Side-chain swaps in a minibinder against a Paraburkholderia lipoprotein

The target is a lipoprotein SmpA/OmlA domain-containing protein from Paraburkholderia, possibly just one domain of it. The binding site spans strands, neighboring loops and part of a helix.

Target sequence: MSRLRCYVPAACAMLAIGVTGCAARSPELLASRVSVGMSGQEVVQAIGQPDSEAQADGIRCFEYDFGRAVSQTRSVYFDAHQRVVEVDSEACDLSTMQRLAAH

Starting minibinder, 93 residues: SVDIDIRPRRDRDGLHIDIDVGRRRIRLSFRRSSYRRFGRMLARMLGAEDDYREDDDGRSIIRVRLRNDVDEDSRDVRIRYDERDHRLVVEAR

Co-folded model of the target and the binder:
């Protein structure tokens, strides 16, 4: 009898599935949450796992695809100390990685 | 001679591709099983995006310029993901 009415508090559990901040990521959110000097773990905590990753010349690059348009792609470059050194509104690019490795 | 050596490996974290082009080592990783995107990303990393195309079977074809100690040559690298065997198949011609 009373146990069915305790079901009403379980309706709040529907809100846990609706945690919108964790389900929606965007290029704007990446720009606001990712800063120069962050570690790879901090980047993952801030915006999630990258869709793909490239490593060349001692430089790592995380690539994020937020949609099908080219304007929806972002890249996060890490230096030799594994800290964010550059965030671009383009895909990971070898010439950029070579430039960053020269430092 | 200088070759492109491409070594794919799949594990629970995704698809990983080690690429040796002469003395340069490139490592690519693709998560969420987005393996069909590797061909264009590979072409971009090799500086061959303008020569990238797909054949009628959906295979990625990349024309690369090969340099060695003596001369320069251009070859098509044909790449596909074999979904049946979960292998990356690469041919240079």

The target's strands contribute Asp51 through Ala56, Glu63 and Asp65. Its loops add Gln49, Pro50, Asp57, Gly67, Arg68 and Ala91 through Asp93, while Leu94 and Gln98 are helical. The binder meets this surface mainly with its third strand and first helix. All structures and binding outcomes here are computed predictions, not laboratory measurements. Each variant makes one swap in the baseline, the best design so far, and is compared with it.

What happens when arginine 37, in the binder's first helix, is changed to phenylalanine?

Result: The modelled interaction gets weaker. Arg37 forms salt bridges with target Glu63 and Asp65, whereas the uncharged ring finds no lasting partner. Binder Met41 and Arg44 also lose contacts, so the cost may come from disturbing the helix's wider fit.

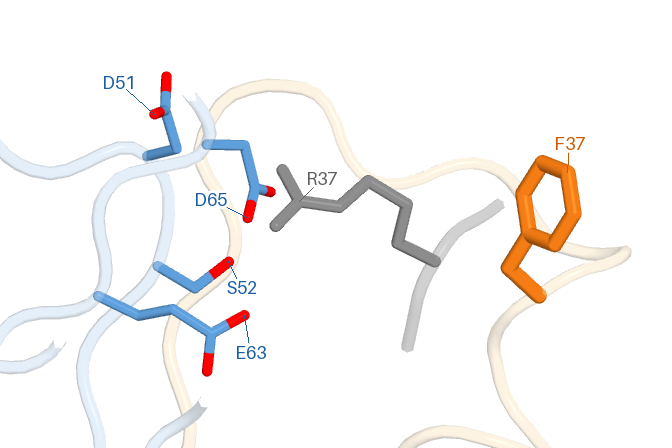
Arginine 37 to phenylalanine, with the old side chain gray, the new one orange, and target Asp51, Ser52, Glu63 and Asp65 blue. Only one of the repeated predictions is pictured each time, with dashes for its possible hydrogen bonds; the description keeps to bonds found in a majority of the models.

How does arginine 44 to threonine, further along that helix, fare?

Result: The calculation disfavors it. Arg44 pairs with target Glu63, rests against Ala91 and hydrogen-bonds to the Cys92 backbone. Threonine keeps none of these, probably for lack of reach and charge. A new hydrogen bond from binder Arg24 to the target's Leu94 backbone does not compensate.

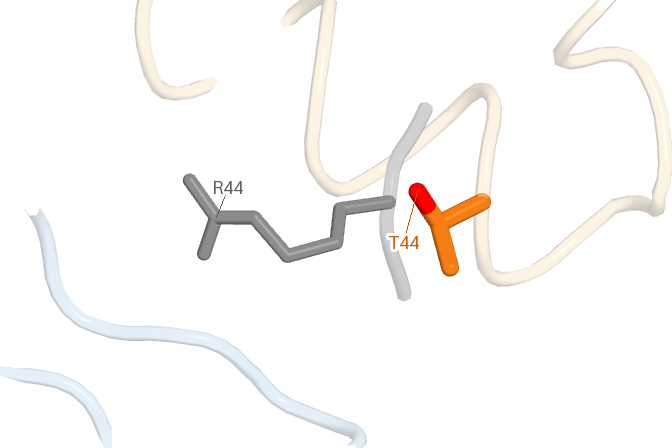
Arginine 44 to threonine, with the old binder laid onto the new pose.

What follows from isoleucine 26 to serine in the binder's third strand?

Result: This swap is strongly disfavored by the calculation. Ile26 only grazes target Gln55 and Ala56, yet with serine the binder cannot be placed reliably. Such light contacts do not explain the loss; the hydrophobic side chain may support the strand itself.

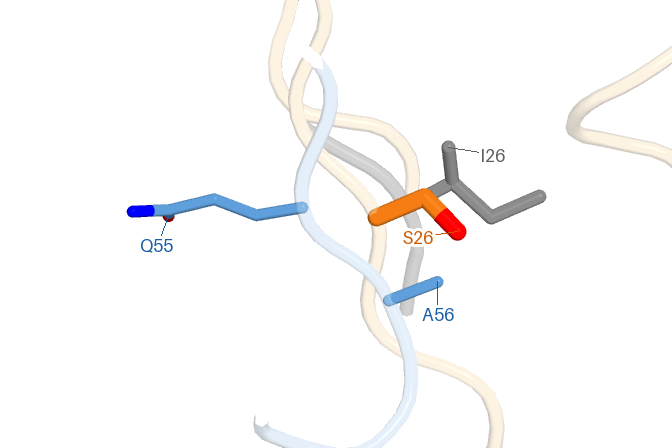
Isoleucine 26 to serine, beside target Gln55 and Ala56.

What is the effect of phenylalanine 38 to valine in the binder's first helix?

Result: The modelled interaction gets much stronger, and this variant becomes the baseline. Neither residue keeps contact with the target, and binder Met41 loses its packing against target Ser52, so the contacts offer no explanation. A smaller side chain might fit better within the binder.

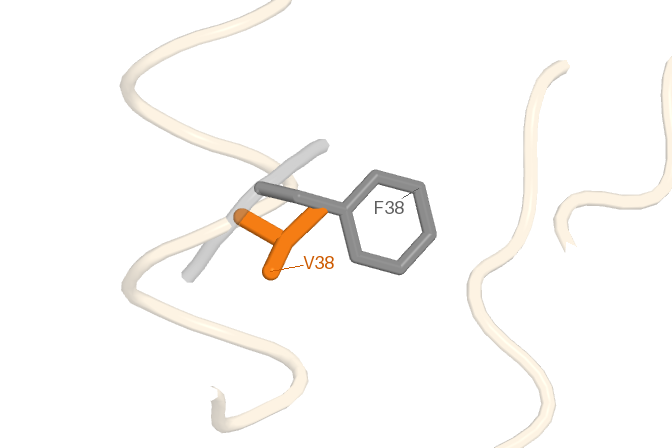
Phenylalanine 38 to valine, with no target residue close enough to draw.

With Val38 in place, how does arginine 44 to valine compare?

Result: Predicted binding weakens. Valine gives up the salt bridge to target Glu63 and the hydrogen bond to Cys92, merely brushing Cys92, Asp93 and Leu94. Binder Met41 and Met45 lose packing, and binder Glu49 comes near the like-charged target Asp93. As with threonine, a short neutral side chain seems unable to replace arginine.

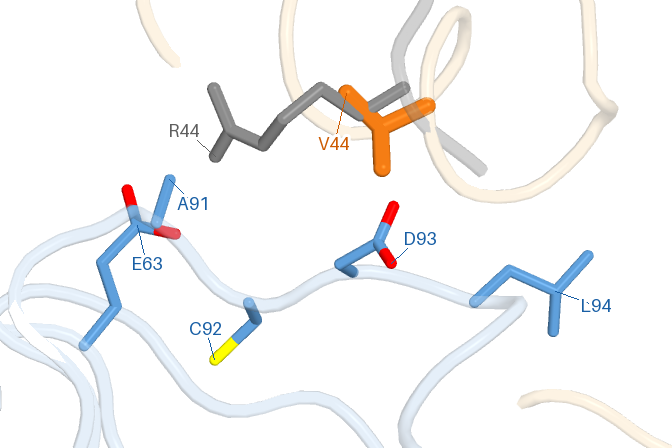
Arginine 44 to valine, with target Glu63 and Ala91 through Leu94.

What does phenylalanine 30 to glutamine do in the binder's third strand?

Result: It is disfavored by the calculation. The ring lies against target Ser52, while glutamine only skims Asp51 and Ser52. Binder Met41 shifts from target Ala54 to Ser52, and binder Met45 leaves target Asp93. A polar amide may be a poor substitute for nonpolar packing here.

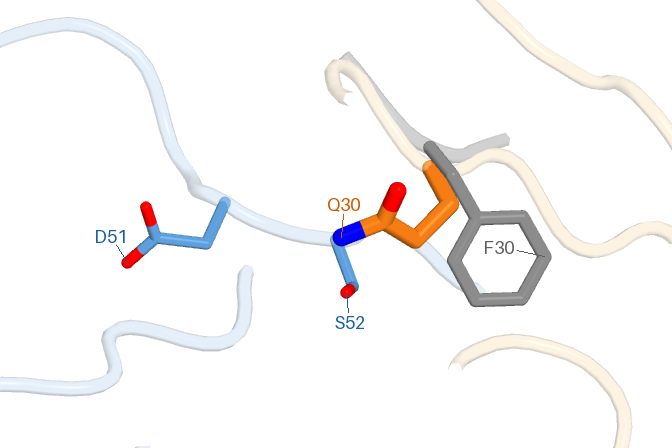
Phenylalanine 30 to glutamine, beside target Asp51 and Ser52.

How does the calculation respond to histidine 86 to asparagine, in the binder's eighth strand?

Result: The modelled interaction is essentially unchanged, and the baseline stays. Neither side chain has a steady target partner. Binder Glu49 again approaches target Asp93, suggesting that this proximity alone costs little.

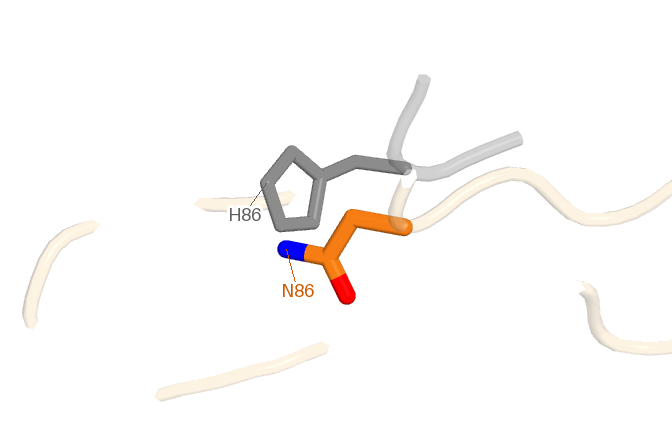
Histidine 86 to asparagine, with no target residue near enough to show.

What happens with phenylalanine 30 to isoleucine?

Result: The calculation strongly favors it, and Ile30 joins Val38 in the baseline. Isoleucine keeps the packing against target Ser52. Binder Arg37 gains packing against target Asp65 and a hydrogen bond to the Gly67 backbone, while binder Met41 trades target Ala54 for Ser52 and binder Met45 loses target Leu94. Given the glutamine outcome, the position seems to suit a compact hydrophobic residue, and isoleucine's branched shape generally suits strands.

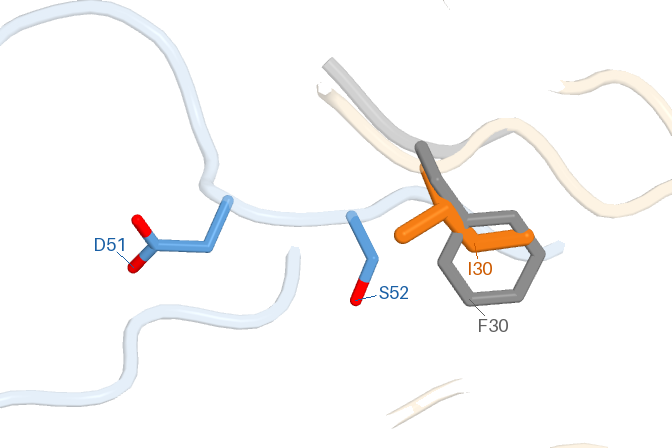
Phenylalanine 30 to isoleucine, beside target Asp51 and Ser52.

In the binder loop just after this strand, how does arginine 31 to tyrosine fare?

Result: The modelled interaction becomes much weaker. Both residues touch target Asp51 and share a backbone hydrogen bond with it. Tyrosine adds packing against target Pro50 and Ser52 and a hydrogen bond to Glu53, but binder Ile30 loses its hold on Ser52. That loss, or removing a positive charge near acidic residues, may outweigh the additions.

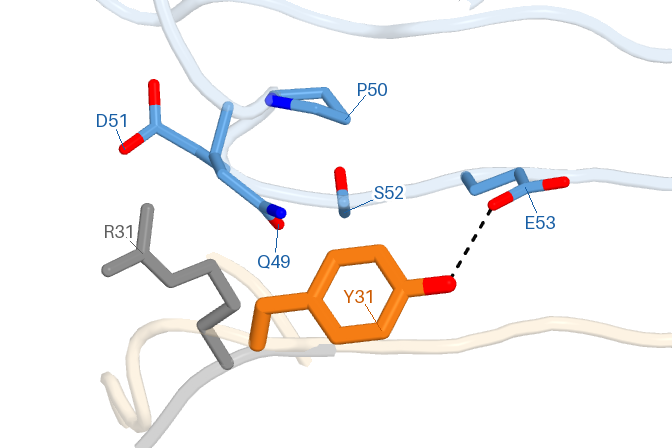
Arginine 31 to tyrosine, with target Gln49 through Glu53.

What comes of arginine 25 to proline, early in the binder's third strand?

Result: The calculation has no clear preference, so Arg25 stays. Either residue makes only glancing contact with target Gln55, Ala56 and Asp57. Binder Ile26 gains packing against target Ala56 and binder Arg31 a hydrogen bond to target Gln49, while binder Glu49 nears target Asp93, all with little net effect.

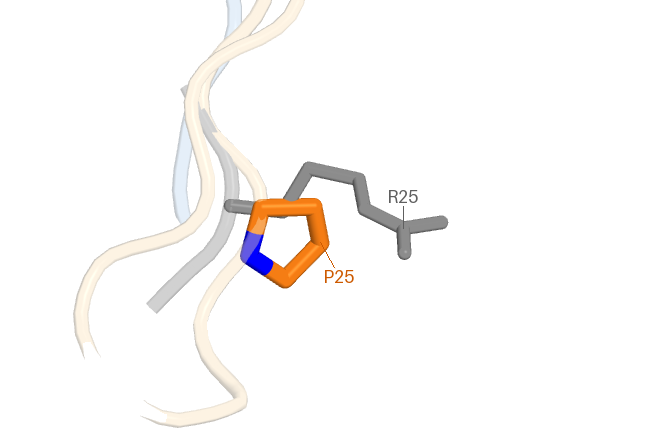
Arginine 25 to proline, shown without target residues.

And arginine 25 to glycine?

Result: This variant is disfavored by the calculation. The same faint contacts remain, so they do not account for it. Since proline is tolerated, glycine's backbone flexibility is a likelier cause than the missing charge.

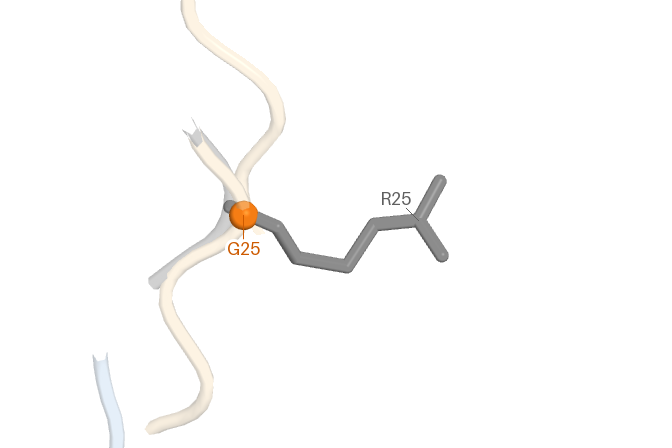
Arginine 25 to glycine, shown without target residues.

Next door in the strand, what does arginine 24 to alanine do?

Result: Predicted binding falls sharply. Arg24 makes a salt bridge with target Asp57 and lies against Leu94 and Gln98. Alanine holds none of them, presumably because it is short and neutral. Binder Arg37 also loses its hydrogen bond to target Gly67.

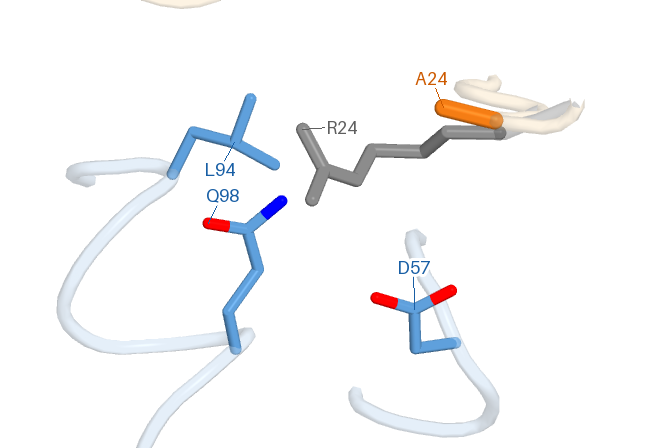
Arginine 24 to alanine, with target Asp57, Leu94 and Gln98.

How does aspartate 76 to tyrosine, in a binder loop, compare with the baseline?

Result: It is heavily disfavored by the calculation. Neither residue consistently touches the target, leaving the outcome unexplained by contacts. Replacing a small charged residue with a bulky ring might disturb the binder's own fold.

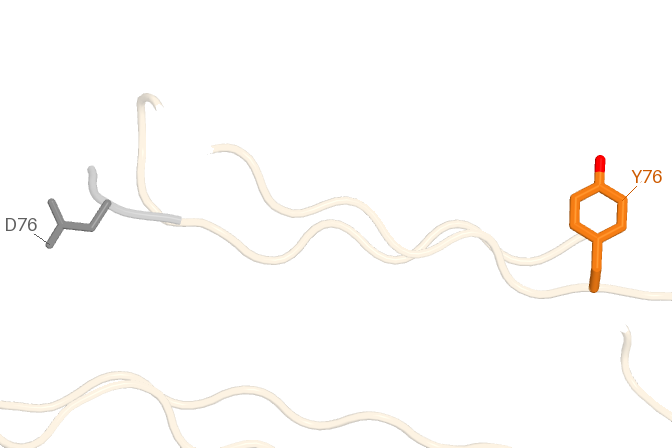
Aspartate 76 to tyrosine, with the old binder laid onto the new pose.

Back in the binder's first helix, what follows from arginine 37 to glycine?

Result: The modelled interaction holds about level, and the baseline keeps Arg37. Glycine gives up the salt bridge and packing with target Asp65 and the hydrogen bond to Gly67, so these appear dispensable here. The earlier phenylalanine penalty may reflect the ring's bulk or the different baseline.

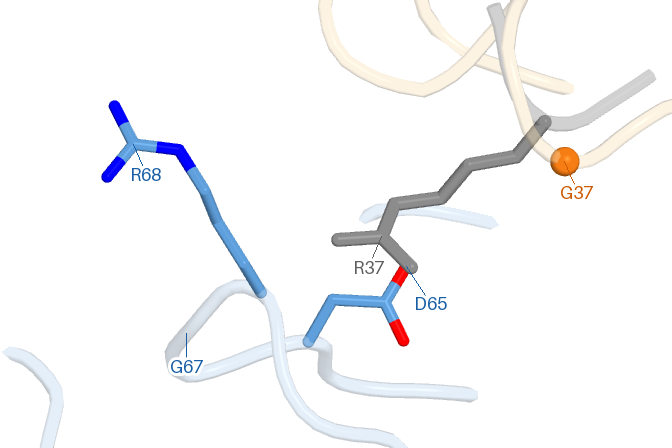
Arginine 37 to glycine, with target Asp65, Gly67 and Arg68.

What is the effect of arginine 24 to tyrosine in the binder's third strand?

Result: The modelled interaction gets far weaker. Tyrosine rests against target Asp57 but forms no salt bridge and loses the packing with Leu94 and Gln98. Together with alanine, this suggests that size alone cannot replace arginine's charge and flexible reach.

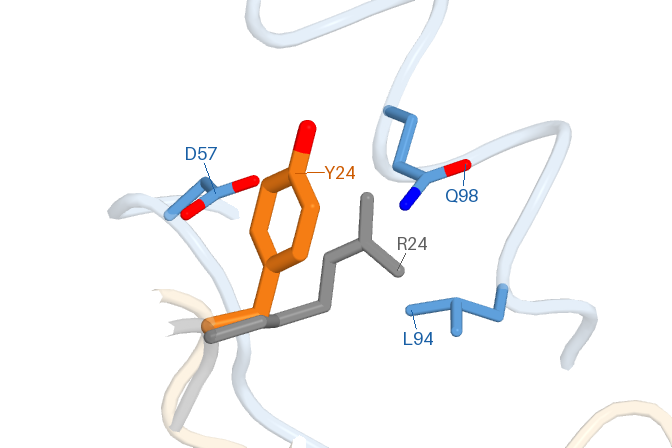
Arginine 24 to tyrosine, with target Asp57, Leu94 and Gln98.

How does arginine 27 to glutamine, midway along that strand, fare?

Result: Predicted binding is about the same, and the swap is not carried forward. Both residues form a backbone-to-backbone hydrogen bond with target Gln55, which probably explains why the side chain matters little.

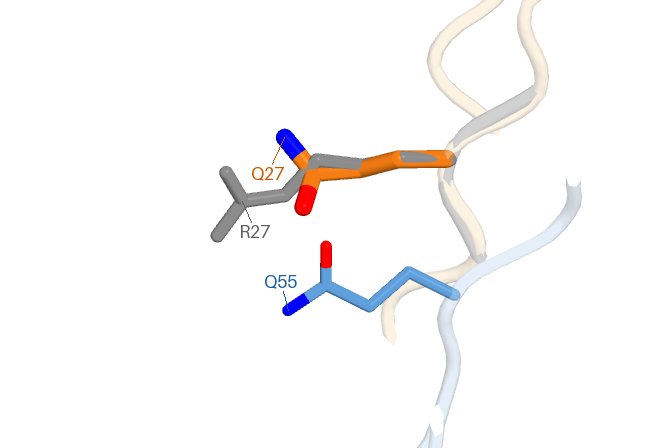
Arginine 27 to glutamine, beside target Gln55.

The best design in the series combines phenylalanine 38 to valine with phenylalanine 30 to isoleucine. The calculation strongly favors it over the start and predicts its interface with confidence.

Final sequence: SVDIDIRPRRDRDGLHIDIDVGRRRIRLSIRRSSYRRVGRMLARMLGAEDDYREDDDGRSIIRVRLRNDVDEDSRDVRIRYDERDHRLVVEAR

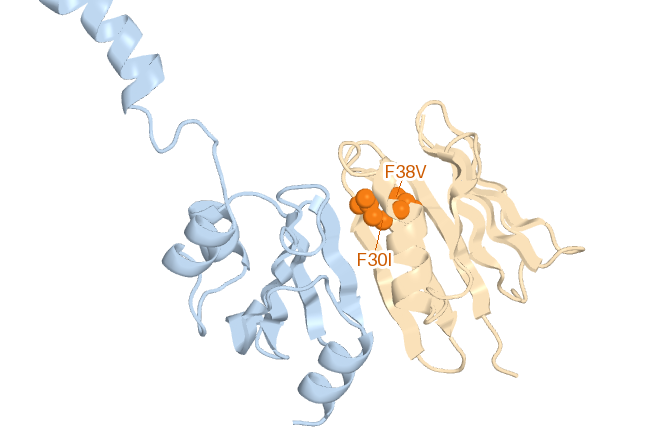
The whole final complex, with the target pale blue, the binder pale orange, and the changed side chains Ile30 and Val38 as orange spheres.

Against this target, the predictions favor a binder strand that pairs with the target's strand, through backbone hydrogen bonds from binder positions 27, 29 and 31 to target Gln55, Glu53 and Asp51. Nonpolar side chains accompany this pairing: binder Leu28 and Met45 cover target Ala54, and binder Ile30 and Met41 cover target Ser52. At position 30, isoleucine is preferred to phenylalanine, and phenylalanine to glutamine.

They also favor long, positive side chains at particular acidic spots: binder Arg24 at target Asp57 and binder Arg44 at target Glu63, each also packing against the target's stretch from Ala91 to Gln98. Arginine is preferred to tyrosine at binder position 31. Not every salt bridge is needed, since binder Arg37 can give way to glycine, and positions 25, 27 and 86 each tolerate a swap too.

Binder residues with little or no target contact also matter, with the predictions favoring Ile26, Val38 and Asp76. They argue against neutral replacements at 24 and 44, polar ones at 26 and 30, glycine at 25, and the aromatic rings examined at 24, 30, 31, 37, 38 and 76, even where a ring adds contacts.